# Tuning a helical minibinder against inorganic diphosphatase

The starting design is a 63-residue minibinder that lays two helices against inorganic diphosphatase, the enzyme that splits pyrophosphate into phosphate.

Target sequence: MPPYSKERRLLQVVVEIPAGTNHEQHYDPATHEFVPTQQAGVERVVEFLPFPGNYGFVPGTRSTTQANSTSVQPVQALVLAESAPAGTILEVVPIGVVLLDVDGALEQTILAVPARPAQRILPDVTDWATLQRRYPAVRQALGLWFQHRNPSAATRIAGWKDEKYAEQQIKAQLQ

Starting binder: NYKRLEKQAVKLLKTLMKAYNKADKNEKNADGDDKEHYKAEKRMLRFLMRAARRHIRRARRKQ

Backbone model:
């Protein structure tokens, strides 16, 4: 699966965890199945707020920001849209990046909205500045969600970056 | 841990309620694209408020 759609050249995200879900799962490329995510032999569950968007990955990418490089992970994204089933391929517009310090390790997640205006839940948001200006309470809720998503880790928001940074990071991590 | 998470969720809920009430007032005074913006804002805030309320109830039960 390419990172950009062939016809429209739009960024693609494969949904792993539908919006509103508390139980984490991930795509296993060896089996082509979505399987529960384990941490220390226990299923990983978000005990704070459920996923505020559809969470997944950009196909054809390899994240270079993981401290532990023995685990190959694609670039991760959160898409602010109506809940979509796992396995759905969404064409998206990146609008930003959250930078996370998770127990001292740098992680990042792309923030995106659907490319099709009819699929957007925040219809006027196509860039970082608009999200911050017009939806500050939503941005605050996203920050708290990221901070408390994994109760087993000390997570700090290290920063927020705009859509230009998002595009640069995706291009840098193409396989 | 549940007590701290409850406090964070209560604080968030208060912020979301203020934003929702402001969006509701602005929607009633708006038309066209501005009105659609406030409708969308209210929808997302309702989702987040429901999630926060559910978490607060769960956190209280586990204390």
């Amino acid at each position: 699966m390419p990172p950009y759609s062939k016809e429209r050249r739009l960024l693609q995200v494969v949904v792993e965890i539908p919006a509103g879900t508390n139980h984490e799962q991930h795509y296993d490329p060896a089996t082509h199945e979505f399987v529960p995510t384990q941490q220390a032999g226990v299923e990983r569950v978000v005990e704070f707020l459920p996923f505020p968007g559809n969470y997944g990955f950009v196909p054809g990418t390899r994240s270079t920001t993981q401290a532990n490089s023995t685990s190959v992970q694609p670039v991760q994204a959160l898409v602010l849209a109506e809940s979509a089933p796992a396995g759905t391929i969404l064409e998206v517009v990146p609008i930003g990046v959250v930078l996370l310090d998770v127990d001292g390790a740098l992680e990042q997640t792309i923030l995106a909205v659907p490319a099709r205006p009819a699929q957007r839940i925040l219809p006027d948001v196509t860039d970082w500045a608009t999200l911050q200006r017009r939806y500050p309470a939503v941005r605050q809720a996203l920050g708290l969600w990221f901070q408390h998503r994994n109760p087993s880790a000390a997570t700090r928001i290290a920063g927020w970056k705009d859509e230009k940074y998002a595009e640069q990071q995706i291009k840098a991590q193409l396989q | 841990n549940y007590k701290r998470l409850e406090k964070q969720a209560v604080k968030l809920l208060k912020t979301l309620m203020k934003a929702y009430n402001k969006a509701d007032k602005n929607e009633k005074n708006a038309d066209g694209d501005d009105k659609e913006h406030y409708k969308a804002e209210k929808r997302m805030l309702r989702f987040l408020m429901r999630a926060a309320r559910r978490h607060i109830r769960r956190a209280r039960r586990k204390q």

On the binder's first helix, L5 and L12 rest on a target helix carrying A141, L144 and H148, while Y2 hydrogen-bonds to target E47. The second helix runs from target R134 and Y135, past the I121–D124 loop, to the E47–P50 loop.

Every structure here, and every gain, loss or tie, is computed rather than measured. Each step mutates the template, meaning the best design so far, and is compared with it.

## 1. A19Q and L48K

What is the effect of A19Q with L48K on binding? Negative, and the predicted drop is large.

In the template, binder A19 only grazes target A137, while binder L48 sits against target V138 and A141. The variant cannot be placed reliably, so there are no new contacts to read. A charged lysine plausibly suits that greasy patch poorly, but neither mutation is tested alone.

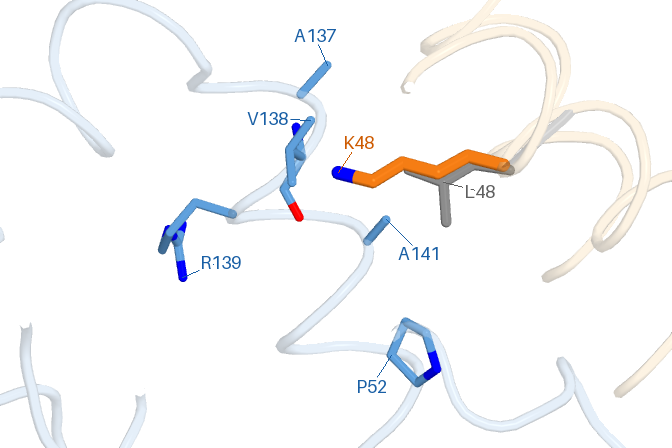
L48K laid onto the template's pose near target V138 and A141, with the old side chain gray, the new one orange and target residues blue. In every panel, a dashed line is a polar contact in that particular model; the text goes by what most predictions agree on, which may be fewer bonds.

## 2. H55I

Should we worry that H55I might wreck binding? Yes, binding is predicted to worsen sharply.

Binder H55, on the second helix, leans on target F48 and hydrogen-bonds to the backbone of target E47. Isoleucine touches target F48 and L49 but cannot make that bond. The first helix's contacts also shift, with Y2 losing its bond to target E47. Isoleucine branches close to the backbone, and that shape may fit awkwardly here.

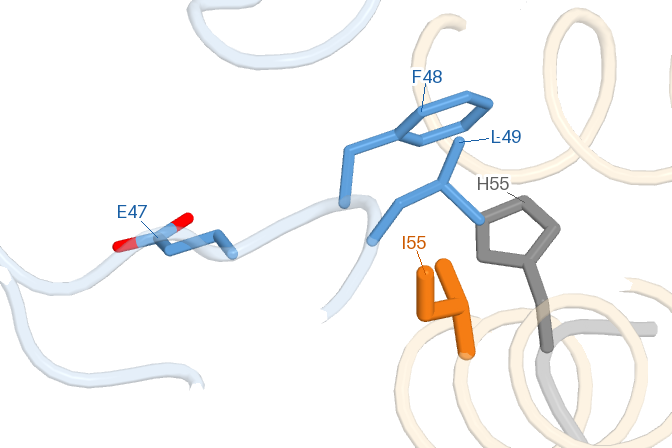
H55I beside target E47, F48 and L49.

## 3. E41Q

Should E41Q be a priority when choosing binders to make? No, predicted binding falls steeply.

Binder E41 lies against target Y135 from the second helix. Glutamine is nearly the same size but uncharged, and with it no dependable pose emerges. The negative charge may matter, though the contacts do not show why.

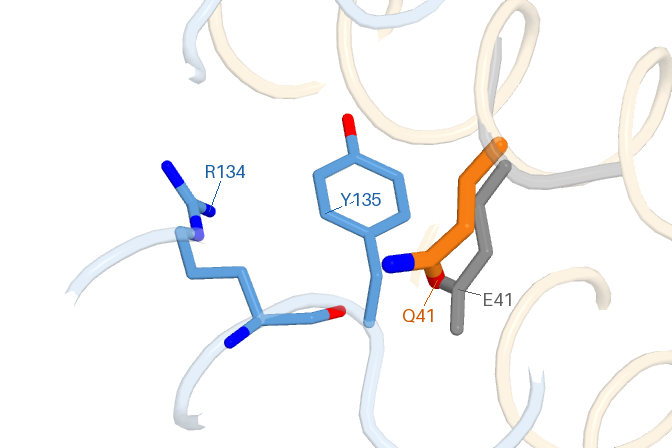
E41Q laid onto the template's pose, with target R134 and Y135.

## 4. Q8I

Will the target be bound less tightly after Q8I? No, it is predicted to be bound far more tightly.

On the first helix, Q8 merely brushes target L144 and H148. Isoleucine settles against both and also reaches target F48. A nonpolar side chain probably complements this largely hydrophobic patch better than a polar amide does. Q8I joins the template.

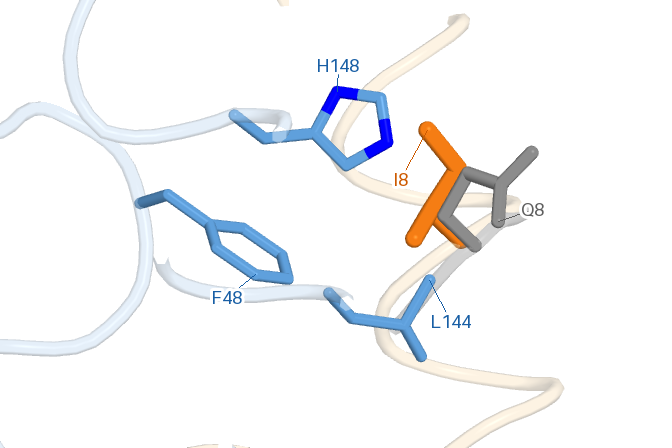
Q8I with target F48, L144 and H148.

## 5. H55I on the new template

Could H55I give a tighter hold now that I8 is in place? No, the modelled hold is much looser.

Isoleucine again trades the backbone bond to target E47 for contact with target L49. The first helix suffers too: binder Y2, L5 and I8 lose target E47, H148 and L144, respectively. The mutation may be disturbing how both helices sit.

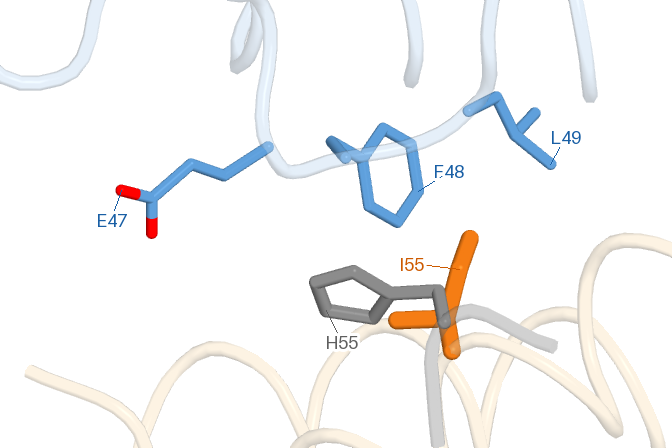
H55I in the I8 template, with target E47, F48 and L49.

## 6. L5F

What is the effect of L5F? Negative, as predicted binding weakens.

Binder L5 rests on target H148. Phenylalanine meets target E47 and P151 instead, and nearby binder I8 loses touch with target L144. The ring seems to find new partners at the expense of more useful packing on the target helix.

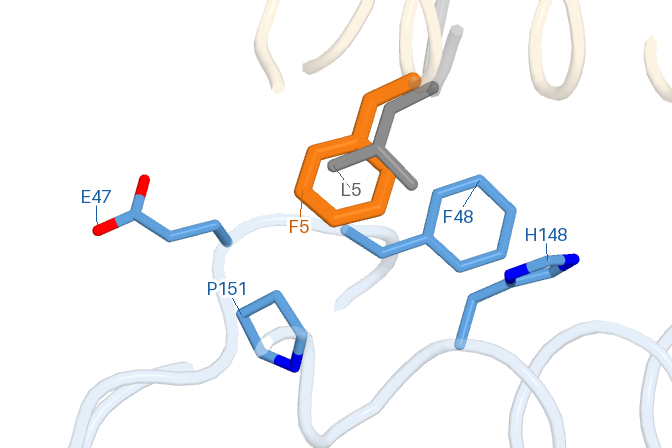
L5F among target E47, F48, H148 and P151.

## 7. A40Y

Is there reason to fear that A40Y harms binding? Yes, the computed loss is large.

Binder A40, on the second helix, sits against target P123. Tyrosine keeps that contact, adds target Y135 and hydrogen-bonds to the backbone of target I121. Some contacts appear elsewhere, but binder H37 loses its bond to target D124, and binder L5 and I8 lose target H148 and L144. The extra bulk likely forces the binder to reseat.

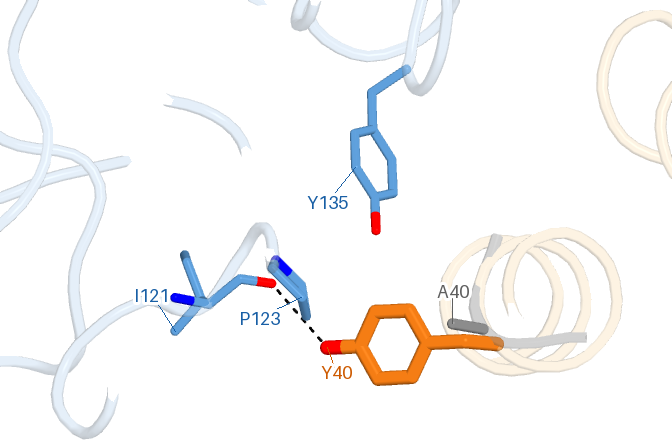
A40Y with target I121, P123 and Y135, the old binder laid onto the new pose.

## 8. H55A

Does H55A deserve priority? Yes, predicted binding rises.

Alanine keeps the contact with target F48 and gives up the backbone bond to target E47, while binder R58 now lies against that glutamate. The bond is evidently dispensable, so its loss alone is unlikely to explain the isoleucine results. A small, helix-friendly residue may simply sit more comfortably. H55A is carried forward.

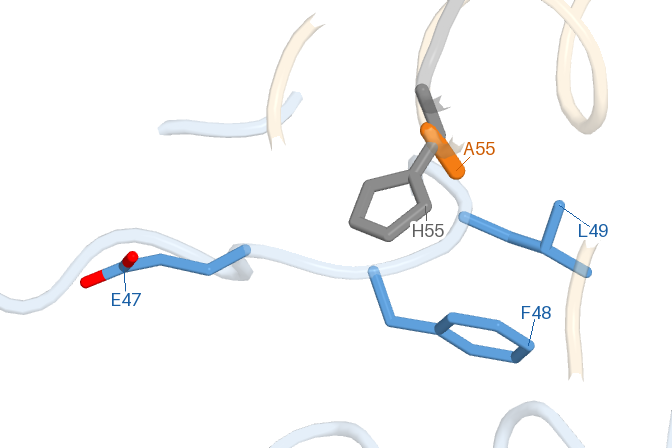
H55A beside target E47, F48 and L49.

## 9. R54M

Will R54M loosen the grip on the target? No, the predicted grip is about equal.

On the second helix, R54 skims target P50, and methionine skims target N22 instead. Neither is much engaged, which probably explains the tie. The template keeps R54.

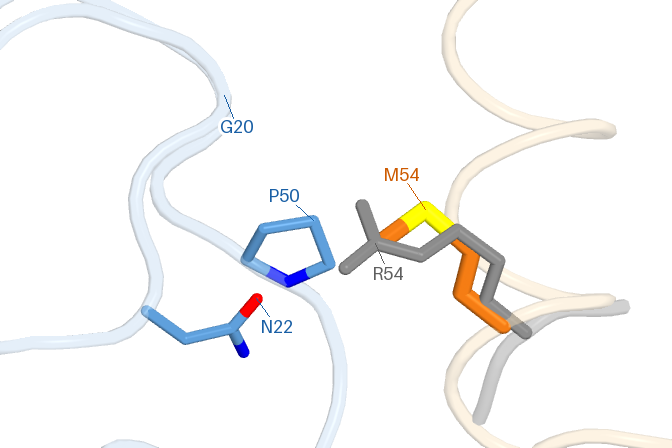
R54M near target G20, N22 and P50.

## 10. R50M

Could R50M tighten the binder's hold? No, the computed hold stays similar.

Neither arginine nor methionine makes lasting contact with the target from this second-helix position, so there appears to be little to gain or lose. The template is unchanged.

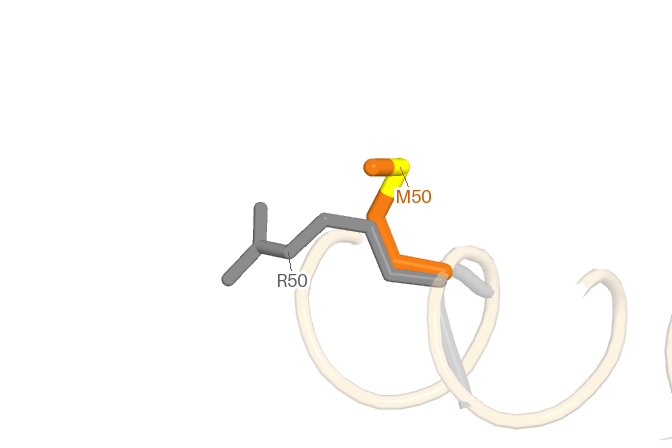
R50M, with no target residue close enough to draw.

## 11. H37V and A52W

What verdict sums up H37V with A52W? Negative, by a wide predicted margin.

Valine stays against target R134 and Y135 but loses histidine's hydrogen bonds to target D124 and Y135. Further along the second helix, A52 hardly reaches target L49, whereas tryptophan presses on target L49 and W145. Other contacts reshuffle, with binder I8, L12 and A40 each losing a partner. The lost bonds, the added bulk or both could be responsible.

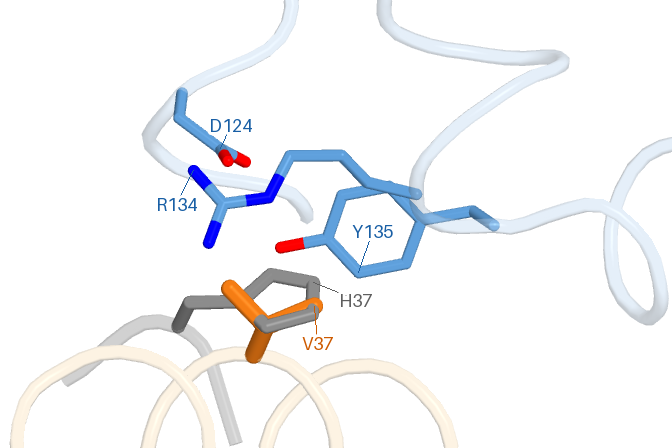
H37V with target D124, R134 and Y135.

## 12. H37R and A51L

Should we worry that H37R with A51L might spoil binding? No, the pair is expected to enhance it.

Binder A51 touches target P50, and leucine extends that contact to target P52. Arginine at 37 lies along target D124 and R134 without histidine's hydrogen bonds, its positive charge close to that of R134. Salt bridges from binder D34 to target R134 and binder K62 to target E47 disappear, while binder L5 gains target E47 and F48, and binder R54 bonds to the backbone of target G20.

Better coverage of the nonpolar proline rings may outweigh the losses, but neither mutation can be credited alone. Both enter the template.

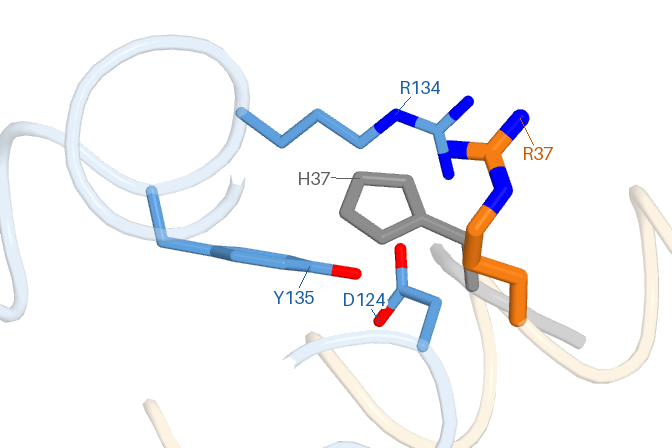
H37R with target D124, R134 and Y135.

## 13. L51V

Should L51V move up the list of binders to make? No, move it down, because predicted binding falls a long way.

Leucine spans target P50 and P52, while the shorter valine touches target L49 and P50. Binder L5 and R58 also lose interactions with target E47, including the arginine's salt bridge. This suggests that leucine's reach matters, and valine's poorer fit to a helix may add to the cost.

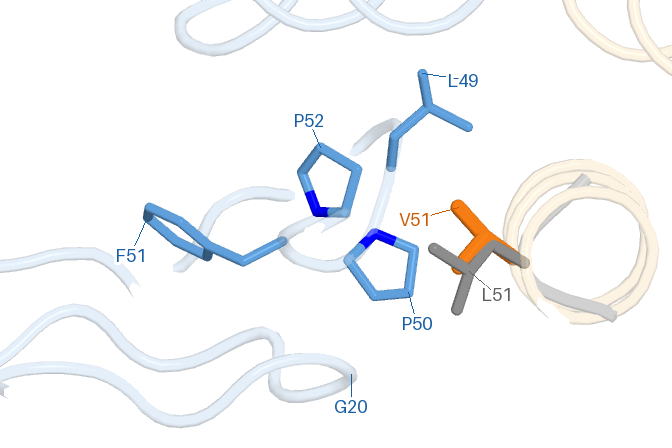
L51V against target L49, P50 and P52.

## 14. R54M on the new template

Will the target be held less tightly after R54M in this setting? No, about as tightly in the prediction.

Binder R54 now rests on target P50 and bonds to the backbone of target G20. Methionine keeps only the packing. Meanwhile, target E47 gains a bond from binder Y2 but loses its contact with binder L5 and its salt bridge with binder R58. These changes may be minor or may cancel, and R54 stays.

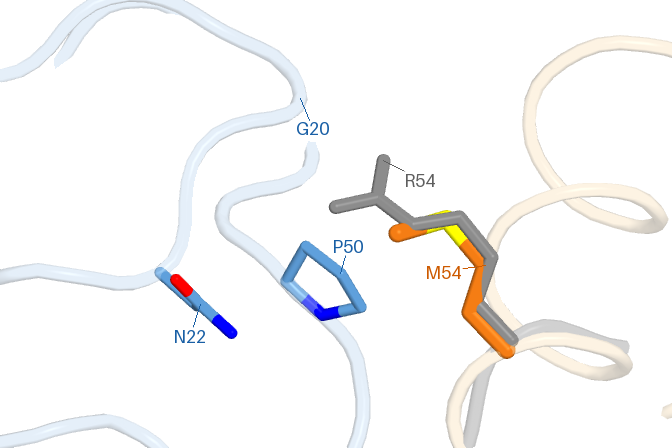
R54M in the L51 template, near target G20, N22 and P50.

## 15. L12R

Could L12R strengthen the hold? No, the modelled hold is far looser.

From the first helix, L12 nestles among target L49, A141 and L144. Arginine keeps the latter two but loses target L49, and binder L5 and L48 lose contacts as well. A charged group is probably costly to bury on this hydrophobic surface.

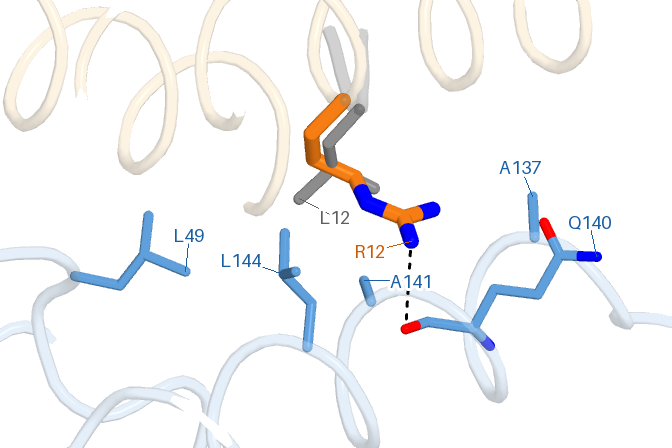
L12R among target L49, A141 and L144.

## 16. F47Y

What is the effect of F47Y? Neutral, according to the prediction.

Binder F47, on the second helix, lies on target G20 and P52. Tyrosine stays on the proline and hydrogen-bonds to the backbone of target G20 and F51. Those bonds may only repay the cost of taking its hydroxyl out of water. The template keeps phenylalanine.

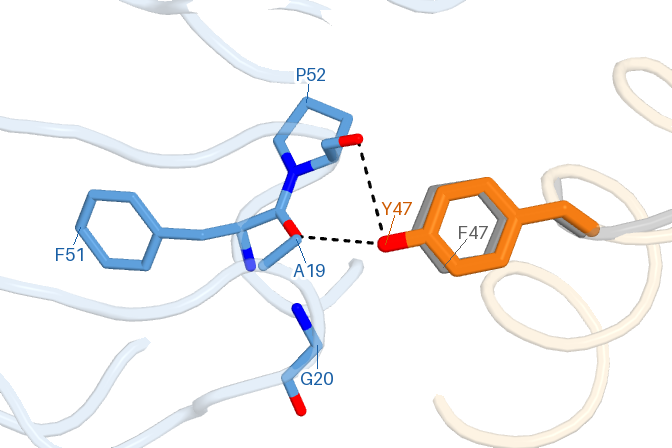
F47Y with target A19, G20, F51 and P52.

## 17. T15L

Need we worry about T15L damaging the interface? No, it seems to leave predicted binding alone.

On the first helix, T15 scarcely meets target A137 and Q140, and leucine makes fuller contact with both. However, binder L5, I8 and L48 lose target H148, L144 and A141, which may offset the gain. T15 remains.

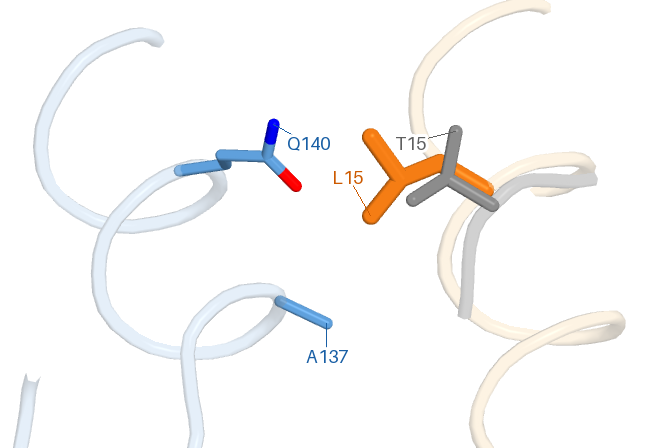
T15L beside target A137 and Q140.

## 18. R54A

Is R54A worth prioritizing? There is no particular reason to, as computed binding is about unchanged.

Alanine still touches target P50 but drops the backbone bond to target G20, and contacts around target E47 shift as in step 14. Arginine's length and charge appear to add little here. The template stays as it is.

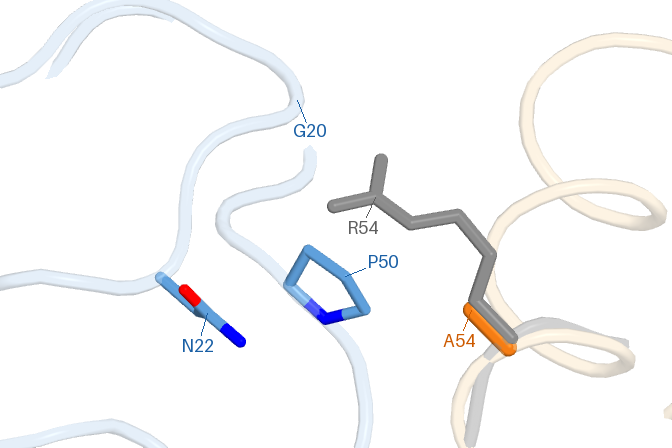
R54A near target G20, N22 and P50.

## What this target wants

The best design in the series carries Q8I, H37R, A51L and H55A. It is predicted to bind far better than the start, with a confidently modelled interface.

Final binder: NYKRLEKIAVKLLKTLMKAYNKADKNEKNADGDDKERYKAEKRMLRFLMRLARRAIRRARRKQ

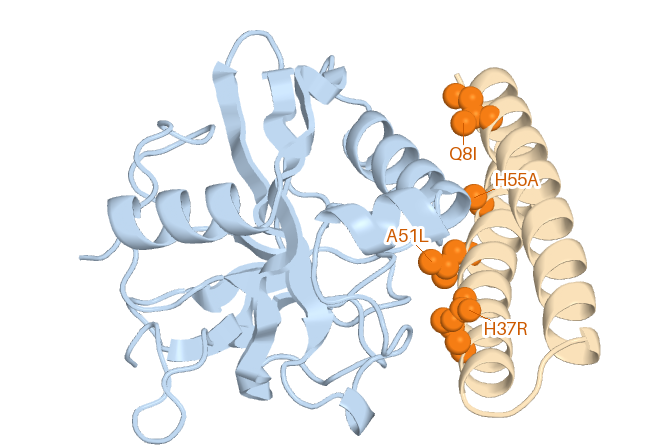
The final complex, with the target pale blue, the binder pale orange and side chains that differ from the start as orange spheres.

The predictions favor a hydrophobic face built from well-fitted side chains. On the first helix, that means leucine at 5, isoleucine at 8 and leucine at 12, covering target F48, L49, A141, L144 and H148. On the second, M44 and L48 cover the area around target V138, leucine at 51 spans target P50 and P52, and either phenylalanine or tyrosine serves at 47.

They also favor alanine at binder positions 40 and 55, and glutamate over glutamine at 41. Arginine at 37 is supported only alongside L51. Positions 15, 50 and 54 tolerate the mutations tried.

The predictions argue against a positive charge at 12 and possibly 48, aromatic bulk at 5, 40 and possibly 52, valine at 51 and isoleucine at 55. An added contact or hydrogen bond is not enough by itself, so judge each mutation by how both helices sit afterward.